# Designing a minibinder against an SCP2 domain-containing protein

The target is an SCP2 domain-containing protein from unclassified Candidatus Aminicenantes.

Target sequence, possibly one domain of the protein: MAYFKDEKEMLDVQRAFFSKVASDPEVGPQLRASKLIIRFISRDPEGTVTIDCRGAAEEGKYFGVAFGESPLSPDITLTTSADLGHEFWLGKANMVNALFSGKAKASGDVSLAMKFLPSLKRIAAIYKQVLTALDRQDLLLK

Starting minibinder sequence: MSLKEILKKIEKLYKLILKDINKKGFIDENEKLKEKIKEFRELLREVVKNKELVEEALKYFDDYEKRYELDGDAEAIKDIKELIKEFKEEN

This is the structural model for those sequences.
């Protein structure tokens, strides 16, 4: 059964999540320093988020976040199902295996993204906090 | 090719692909890397053709993992076992 009922439900979570990551004093500066433009494309439901670590960011944020179409040319694009993406943000997915199996598709220099694997524990903690704050503990996987 | 030969090739190819990705991960622009991943998937399909092959493959990697517990290969072996199980469920 799909974790998200529709695009709106997924985007409500993602907006809260990426806003909190962008303001996080531990992970935010690490992403900003990368100077990467990273795009995540979701299917079932459809959705796109673009992380902009090069351009101007809003006050209190370390990087820009755009949902939907973006004119930016990403350095890295990762495409997954929404369910796999959700598991990834929870720290429950092995993205290397997903790439090898074809469940995830990548374009660009994926080696740059591999450098952030150690940061995924902090990112997953933020995701879980966001789910709890949104009263969506039902989306926390066992 | 025997099942044992297939499994050895799966292990070698998994490690080689991962090394290539970590060094320079332009998958969509690297035809040699794309061919390695395609070959890896084809070998997995051979292993998951039936339940008996899957059980034998998992046992092969279980026995290997136990012998080389302190070896740096343990994580790769765990990943390969997960891939076999996932491919079985999809095919």
């Amino acid at each position: 059964m799909a974790y998200f009922k529709d695009e709106k439900e997924m985007l409500d979570v993602q907006r809260a999540f990426f806003s909190k990551v962008a303001s996080d004093p531990e992970v935010g500066p690490q992403l900003r320093a990368s100077k990467l433009i990273i795009r995540f494309i979701s299917r079932d439901p459809e959705g796109t988020v673009t992380i902009d670590c090069r351009g101007a960011a809003e006050e209190g944020k370390y990087f820009g976040v755009a949902f939907g179409e973006s004119p930016l040319s990403p350095d890295i694009t990762l495409t997954t199902s929404a369910d796999l993406g959700h598991e990834f943000w929870l720290g429950k997915a092995n993205m290397v295996n997903a790439l090898f199996s074809g469940k995830a598709k990548a374009s660009g220099d994926v080696s740059l993204a591999m450098k952030f694997l150690p940061s995924l524990k902090r990112i997953a903690a933020i995701y879980k906090q966001v789910l709890t704050a949104l009263d969506r503990q039902d989306l926390l996987l066992k | 090719m025997s099942l044992k030969e297939i499994l050895k090739k799966i292990e070698k190819l998994y490690k080689l692909i991962l090394k290539d990705i970590n060094k320079k991960g332009f998958i969509d622009e690297n035809e040699k890397l794309k061919e390695k991943i395609k070959e890896f998937r084809e070998l997995l399909r051979e292993v998951v053709k039936n339940k008996e092959l899957v059980e034998e493959a998992l046992k092969y990697f279980d026995d290997y993992e136990k012998r080389y517990e302190l070896d740096g290969d343990a994580e790769a072996i765990k990943d390969i076992k997960e891939l076999i199980k996932e491919f079985k469920e999809e095919n």

All structures and outcomes here come from computational prediction, and none is measured.

## Trial 1: Ile21 to Thr and Ile27 to Leu

Changing the binder's Ile21 to Thr in helix 1 and Ile27 to Leu in the following loop gives a predicted loss. Neither the starting design nor the variant can be placed reliably on the target, so contacts cannot explain it. The starting design remains the baseline.

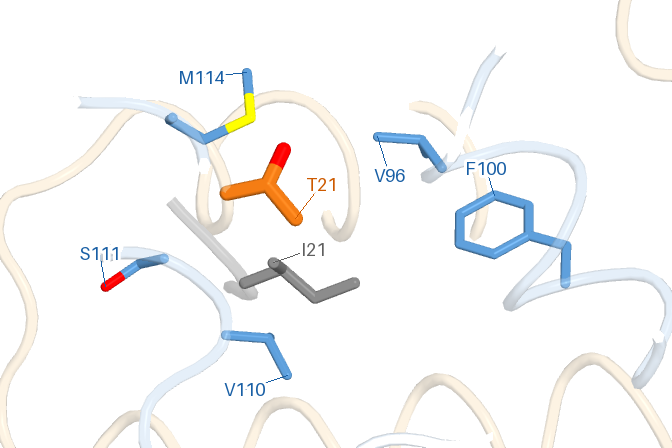
Ile21 to Thr, with the old side chain in gray, the new one in orange, and target Val96, Phe100, Val110, Ser111 and Met114 in blue. Throughout, dashed lines are the polar contacts of just the one model drawn; the text goes by what most predictions agree on, which may be fewer bonds.

## Trial 2: Lys36 to Arg and Ile37 to Leu

Lys36 to Arg and Ile37 to Leu, neighbors in binder helix 2, bring a large predicted gain. The binder now takes a well-defined position, with Leu37 against the target's Phe100, while Arg36 makes no consistent target contact. Leucine branches farther from the backbone than isoleucine, which may suit both the helix and the fit against an aromatic ring. Leu37 is thus the likelier contributor, though neither change is tested alone. Both enter the baseline.

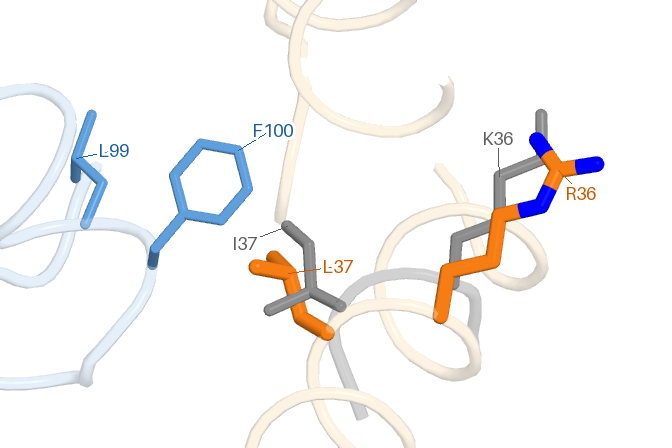
Ile37 to Leu and Lys36 to Arg, shown with target Leu99 and Phe100.

## Trial 3: Arg41 to Leu

A large predicted loss follows from Arg41 to Leu in binder helix 2. Arg41 hydrogen-bonds to the backbone of target Leu99 and Phe100 and rests against Ser101. Leucine's shorter, nonpolar side chain cannot supply those bonds, which probably explains why the variant has no reliable placement. The baseline keeps Arg41.

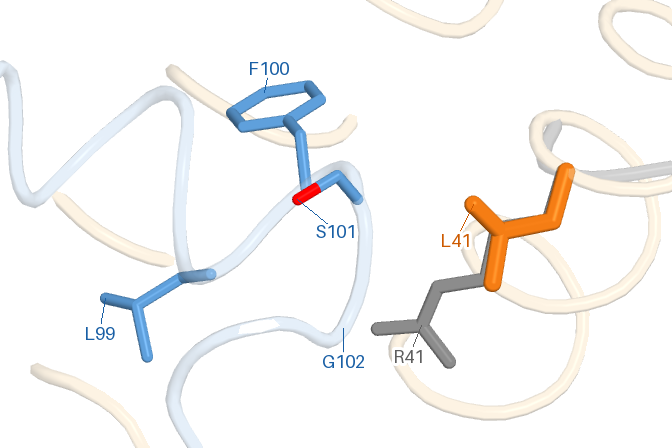
Arg41 to Leu, with the variant overlaid on the baseline pose beside target Leu99, Phe100, Ser101 and Gly102.

## Trial 4: Ile27 to Leu and Asp79 to Glu

Pairing Ile27 to Leu in the binder's loop with Asp79 to Glu in helix 4 produces a predicted loss. Ile27 lies against target Leu99, whereas Leu27 meets Asp109, a poorer partner for a hydrophobic side chain. Binder Gly25 loses its backbone hydrogen bonds to target Asp109 and Val110, although binder Phe26 gains one to Gly108. Glu79 keeps the hydrogen bonds to target Asn94 and Asn97 and adds a side-chain bond to Asn97. The rearranged loop seems the more likely cost, and neither change is kept.

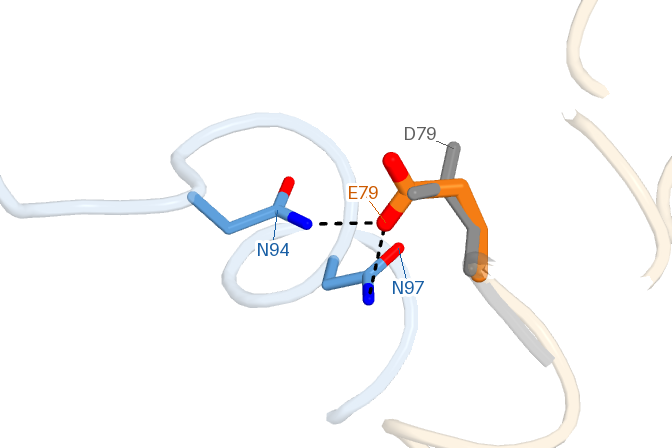
Asp79 to Glu, shown with target Asn94 and Asn97.

## Trial 5: Glu90 to Gln

Glu90 to Gln, near the end of binder helix 4, leaves the prediction essentially unchanged. Glutamine still touches target Lys103 but, being neutral, gives up the salt bridge. The contact between binder Ile27 and target Leu99 also disappears. This particular salt bridge therefore seems to contribute little. The baseline retains Glu90.

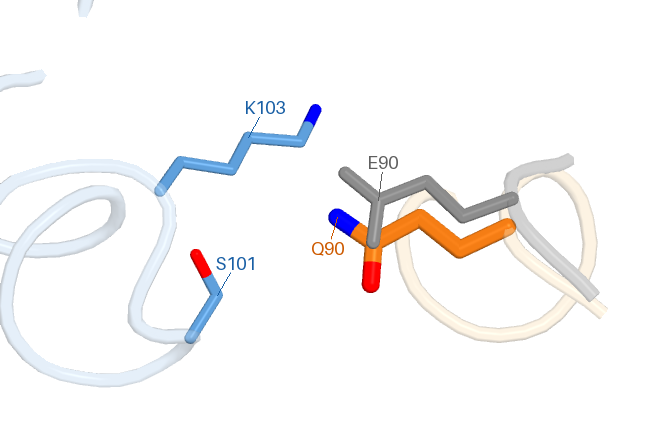
Glu90 to Gln, shown with target Ser101 and Lys103.

## Trial 6: Ile17 to Val and Asp28 to Leu

With Ile17 to Val in binder helix 1 and Asp28 to Leu in the loop, the result is a predicted loss. Val17 still reaches target Phe100. Leu28 trades aspartate's contact with target Ser107 for Ala106 and Val110, plus a backbone hydrogen bond to Gly108. Binder Tyr14 and Glu29 also gain contacts, but Gly25 loses its bond to target Asp109, and Phe26 leaves Gly108 and Asp109. The new contacts may not repay that disturbance of the loop. Both changes are dropped.

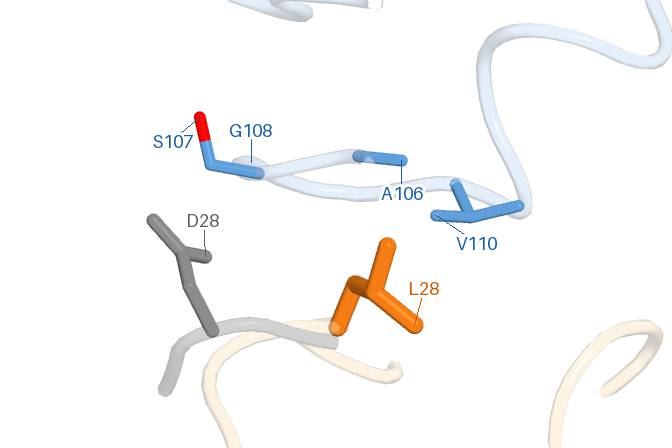
Asp28 to Leu, with the old binder overlaid on the new pose beside target Ala106, Ser107, Gly108 and Val110.

## Trial 7: Leu18 to Val and Leu37 to Val

Leu18 to Val in binder helix 1 and Leu37 to Val in helix 2 cause a large predicted loss. In the baseline, Leu18 only grazes target Val96 and Phe100, while Leu37 sits against Phe100. The variant's position is uncertain. Valine is shorter and less favorable in helices, so it could weaken either that packing or the binder's own fold. Both leucines stay.

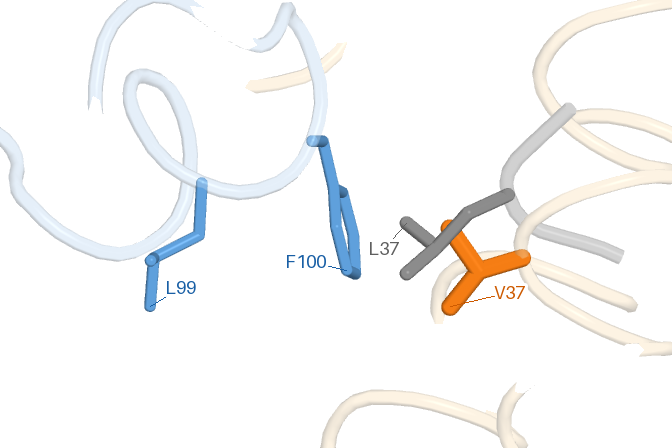
Leu37 to Val, shown with target Leu99 and Phe100.

## Trial 8: Ile17 to Ala and Leu37 to Ile

Combining Ile17 to Ala with Leu37 to Ile yields a large predicted loss. Both binder positions contact target Phe100 in the baseline, and the variant no longer docks in a dependable way. This fits a preference for leucine at 37, since Arg36 is still present, but the small Ala17 may also remove useful packing. The baseline stands.

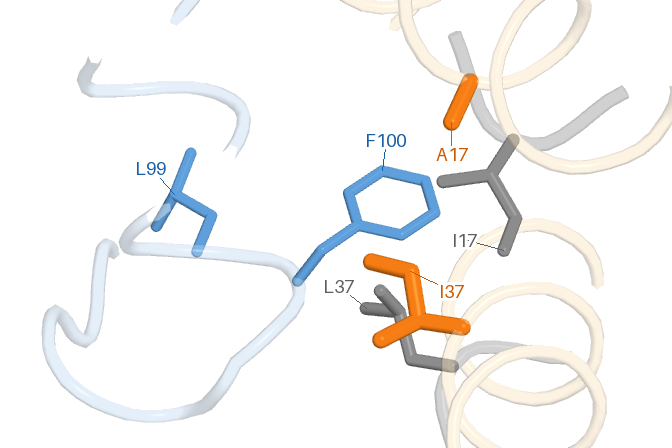
Leu37 to Ile and Ile17 to Ala, shown with target Leu99 and Phe100.

## Trial 9: Ile27 to Gln and Glu86 to Lys

Ile27 to Gln in the binder's loop and Glu86 to Lys in helix 4 lead to a large predicted loss. Glutamine puts a polar group where Ile27 meets the hydrophobic target Leu99. Lysine replaces Glu86's salt bridge to target Lys103 with possible repulsion. Either could explain why the complex becomes poorly defined, and neither is carried forward.

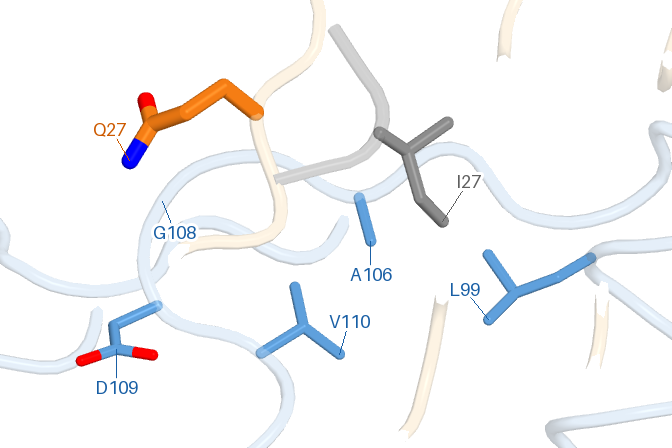
Ile27 to Gln, shown with target Leu99, Ala106, Gly108, Asp109 and Val110.

## Trial 10: Ile17 to Phe and Leu83 to Phe

The predicted loss is large for Ile17 to Phe in binder helix 1 together with Leu83 to Phe in helix 4. Both original residues lie against target Phe100, and Leu83 also meets Asn97. Added aromatic rings may overcrowd this space, though the variant offers no trustworthy complex in which to check. The baseline is unchanged.

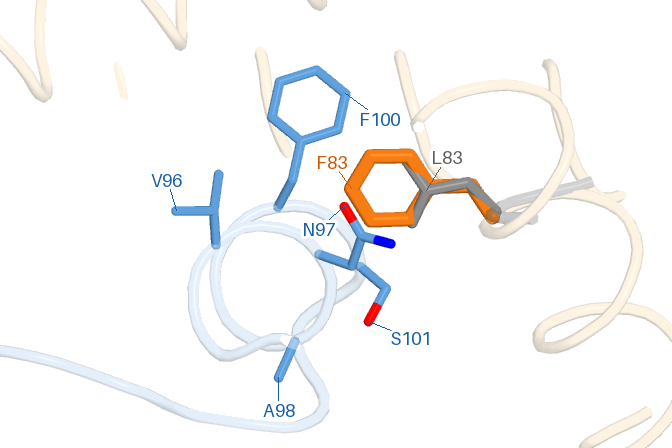
Leu83 to Phe, shown with target Val96, Asn97, Ala98, Phe100 and Ser101.

## Trial 11: Arg41 to Asn and Glu86 to Gln

Changing the binder's Arg41 to Asn and Glu86 to Gln gives a large predicted loss. The binder's placement again becomes unreliable. Asparagine is polar but probably too short to reach the backbone of target Leu99 and Phe100, and glutamine cannot form a salt bridge with Lys103. Given the result with Leu41, removing the arginine may be explanation enough. Neither change is adopted.

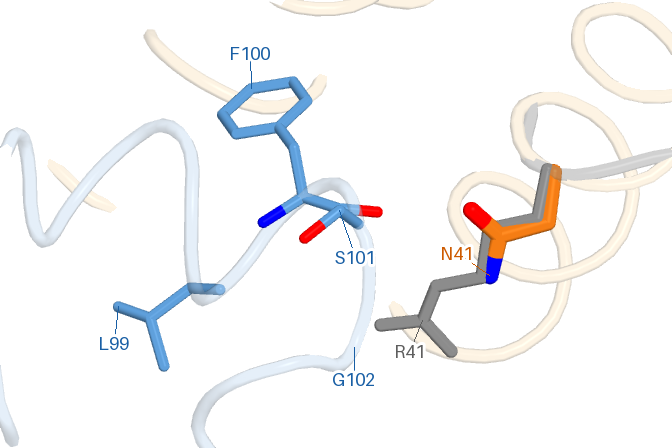
Arg41 to Asn, with the variant overlaid on the baseline pose beside target Leu99, Phe100, Ser101 and Gly102.

## Trial 12: Ile17 to Leu and Glu90 to Asp

Ile17 to Leu and Glu90 to Asp together produce a predicted gain. Leu17 keeps the contact with target Phe100, and Asp90 keeps the salt bridge to Lys103. Elsewhere, binder Tyr14 gains a hydrogen bond to target Asn97, and binder Ile21 settles against Val96 and Phe100, while binder Leu83 loses touch with Phe100. Helix 1 may be better seated, but the effects of the two changes cannot be separated. Both join the baseline.

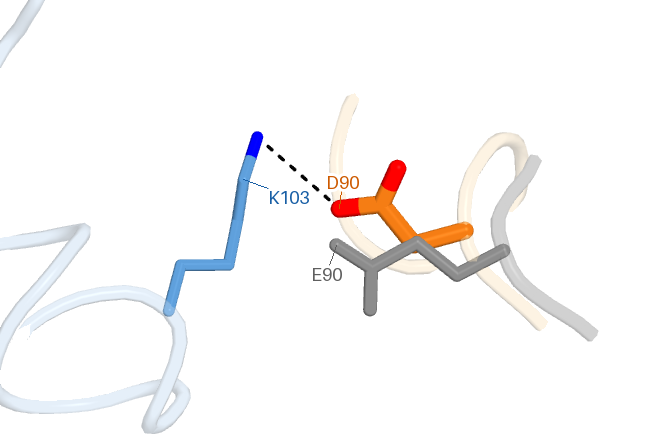
Glu90 to Asp, shown with target Lys103.

## Trial 13: Ile21 to Met and Phe87 to Asn

A large predicted loss comes with Ile21 to Met in binder helix 1 and Phe87 to Asn in helix 4. Met21 still meets target Phe100 but exchanges Val96 and Met114 for Val110. Phe87 rests on target Ser101, whereas the smaller Asn87 only brushes Ser101 and Lys103. Losing the ring may loosen both the interface and the binder's own packing. The baseline keeps Ile21 and Phe87.

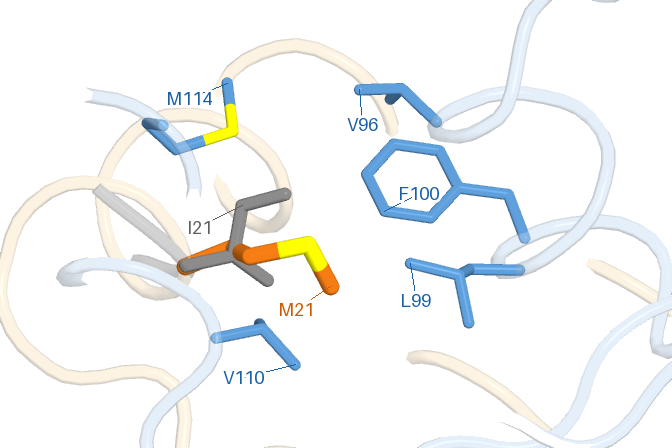
Ile21 to Met, shown with target Val96, Leu99, Phe100, Val110 and Met114.

## Trial 14: Lys23 to Glu and Phe87 to Leu

Lys23 to Glu in binder helix 1 and Phe87 to Leu result in a predicted loss. Lys23 has a marginal contact with target Ser111, and Glu23 has no lasting one. Leu87 only skims target Ser101 and Lys103, and binder Ile21 loses target Val96. Hydrophobicity alone may not replace the reach of Phe87, although the charge reversal could also matter. Both changes are set aside.

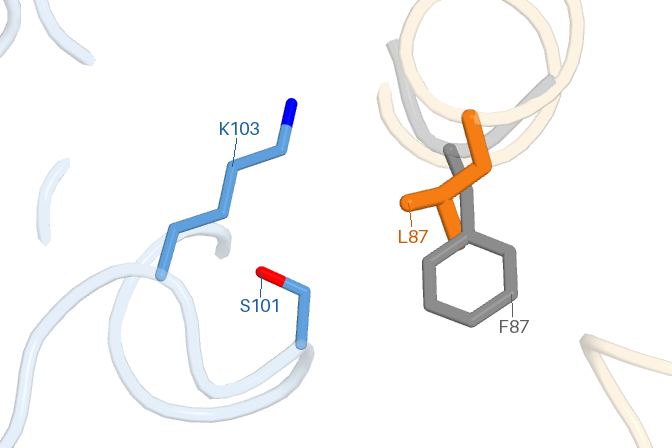
Phe87 to Leu, shown with target Ser101 and Lys103.

## Trial 15: Glu82 to Lys

On its own, Glu82 to Lys in binder helix 4 gives a predicted loss. Glu82 sits at the fringe of the interface near target Asn94 and Asn97, while Lys82 lightly touches Lys92 and Asn97. Such faint contacts explain little, but repulsion from target Lys92 is plausible. Glu82 stays.

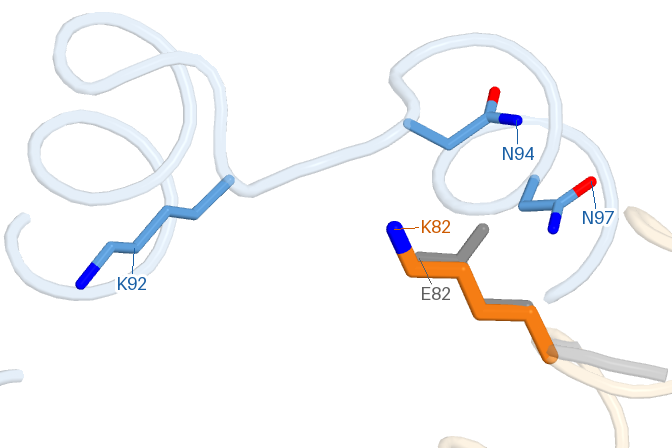
Glu82 to Lys, shown with target Lys92, Asn94 and Asn97.

## Trial 16: Leu17 to Thr

Leu17 to Thr in binder helix 1 brings a predicted gain. Threonine still contacts target Phe100. In the binder's loop, Asp28 gains a backbone hydrogen bond with target Ala106, and Glu29 meets Ser107 and bonds to the backbone of Gly108. Meanwhile, binder Tyr14 loses its bond to target Asn97, and Ile21 leaves Val96 and Phe100. Threonine may allow a shift that favors the loop over helix 1. It enters the baseline.

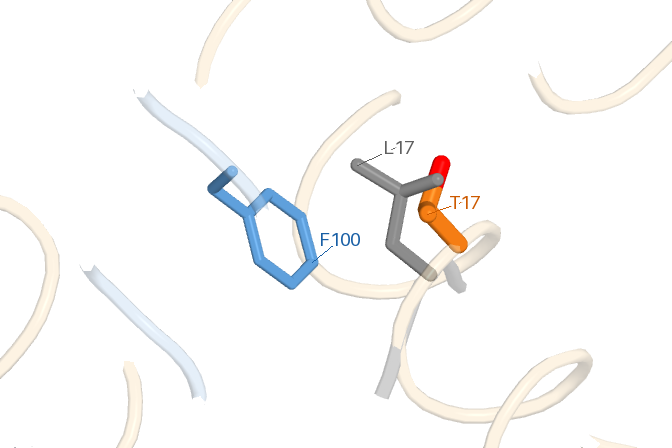
Leu17 to Thr, shown with target Phe100.

## The resulting design

The best design overall carries Ile17 to Thr, Lys36 to Arg, Ile37 to Leu and Glu90 to Asp. It shows a large predicted gain over the start and a confidently modelled interface.

Final sequence: MSLKEILKKIEKLYKLTLKDINKKGFIDENEKLKERLKEFRELLREVVKNKELVEEALKYFDDYEKRYELDGDAEAIKDIKELIKEFKEDN

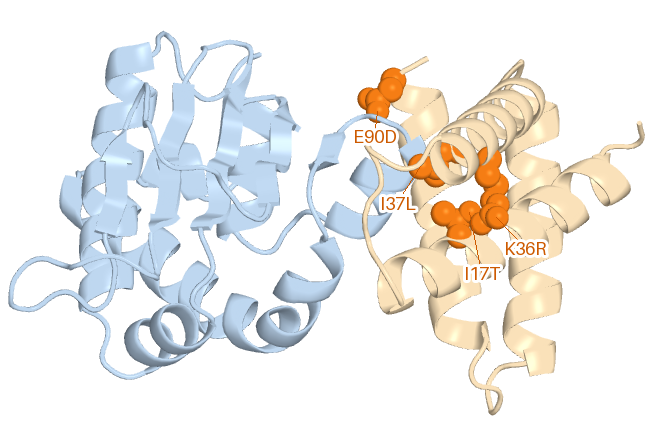
The whole final complex, with the target in pale blue, the binder in pale orange and side chains that differ from the start as orange spheres.

## What this target wants from a binder

The predictions favor a close-fitting, mostly hydrophobic cradle for target Phe100, formed by binder Tyr14, Thr17, Leu37 and Phe40. Leucine appears best at 37, and threonine outperforms leucine at 17. Alongside it, they favor arginine at 41, long enough to hydrogen-bond to the target backbone from Leu99 to Ser101.

The binder's loop from Gly25 to Glu29 follows target Ala106 to Val110 with backbone hydrogen bonds and sets the hydrophobic Ile27 against Leu99. On binder helix 4, Asp79 bonds to target Asn94 and Asn97, Leu83 meets Asn97, and the aromatic Phe87 covers Ser101. Acidic residues at 82, 86 and 90 appear to suit the nearby target lysines, though the charge at 90 seems dispensable.

The predictions argue most directly against replacing Arg41 or putting lysine at 82. With less certainty, because the changes come in pairs, they also disfavor valine or isoleucine at 37, aromatic bulk at 17 and 83, lysine at 86, smaller residues at 87, and replacements for Ile21, Ile27 or Asp28.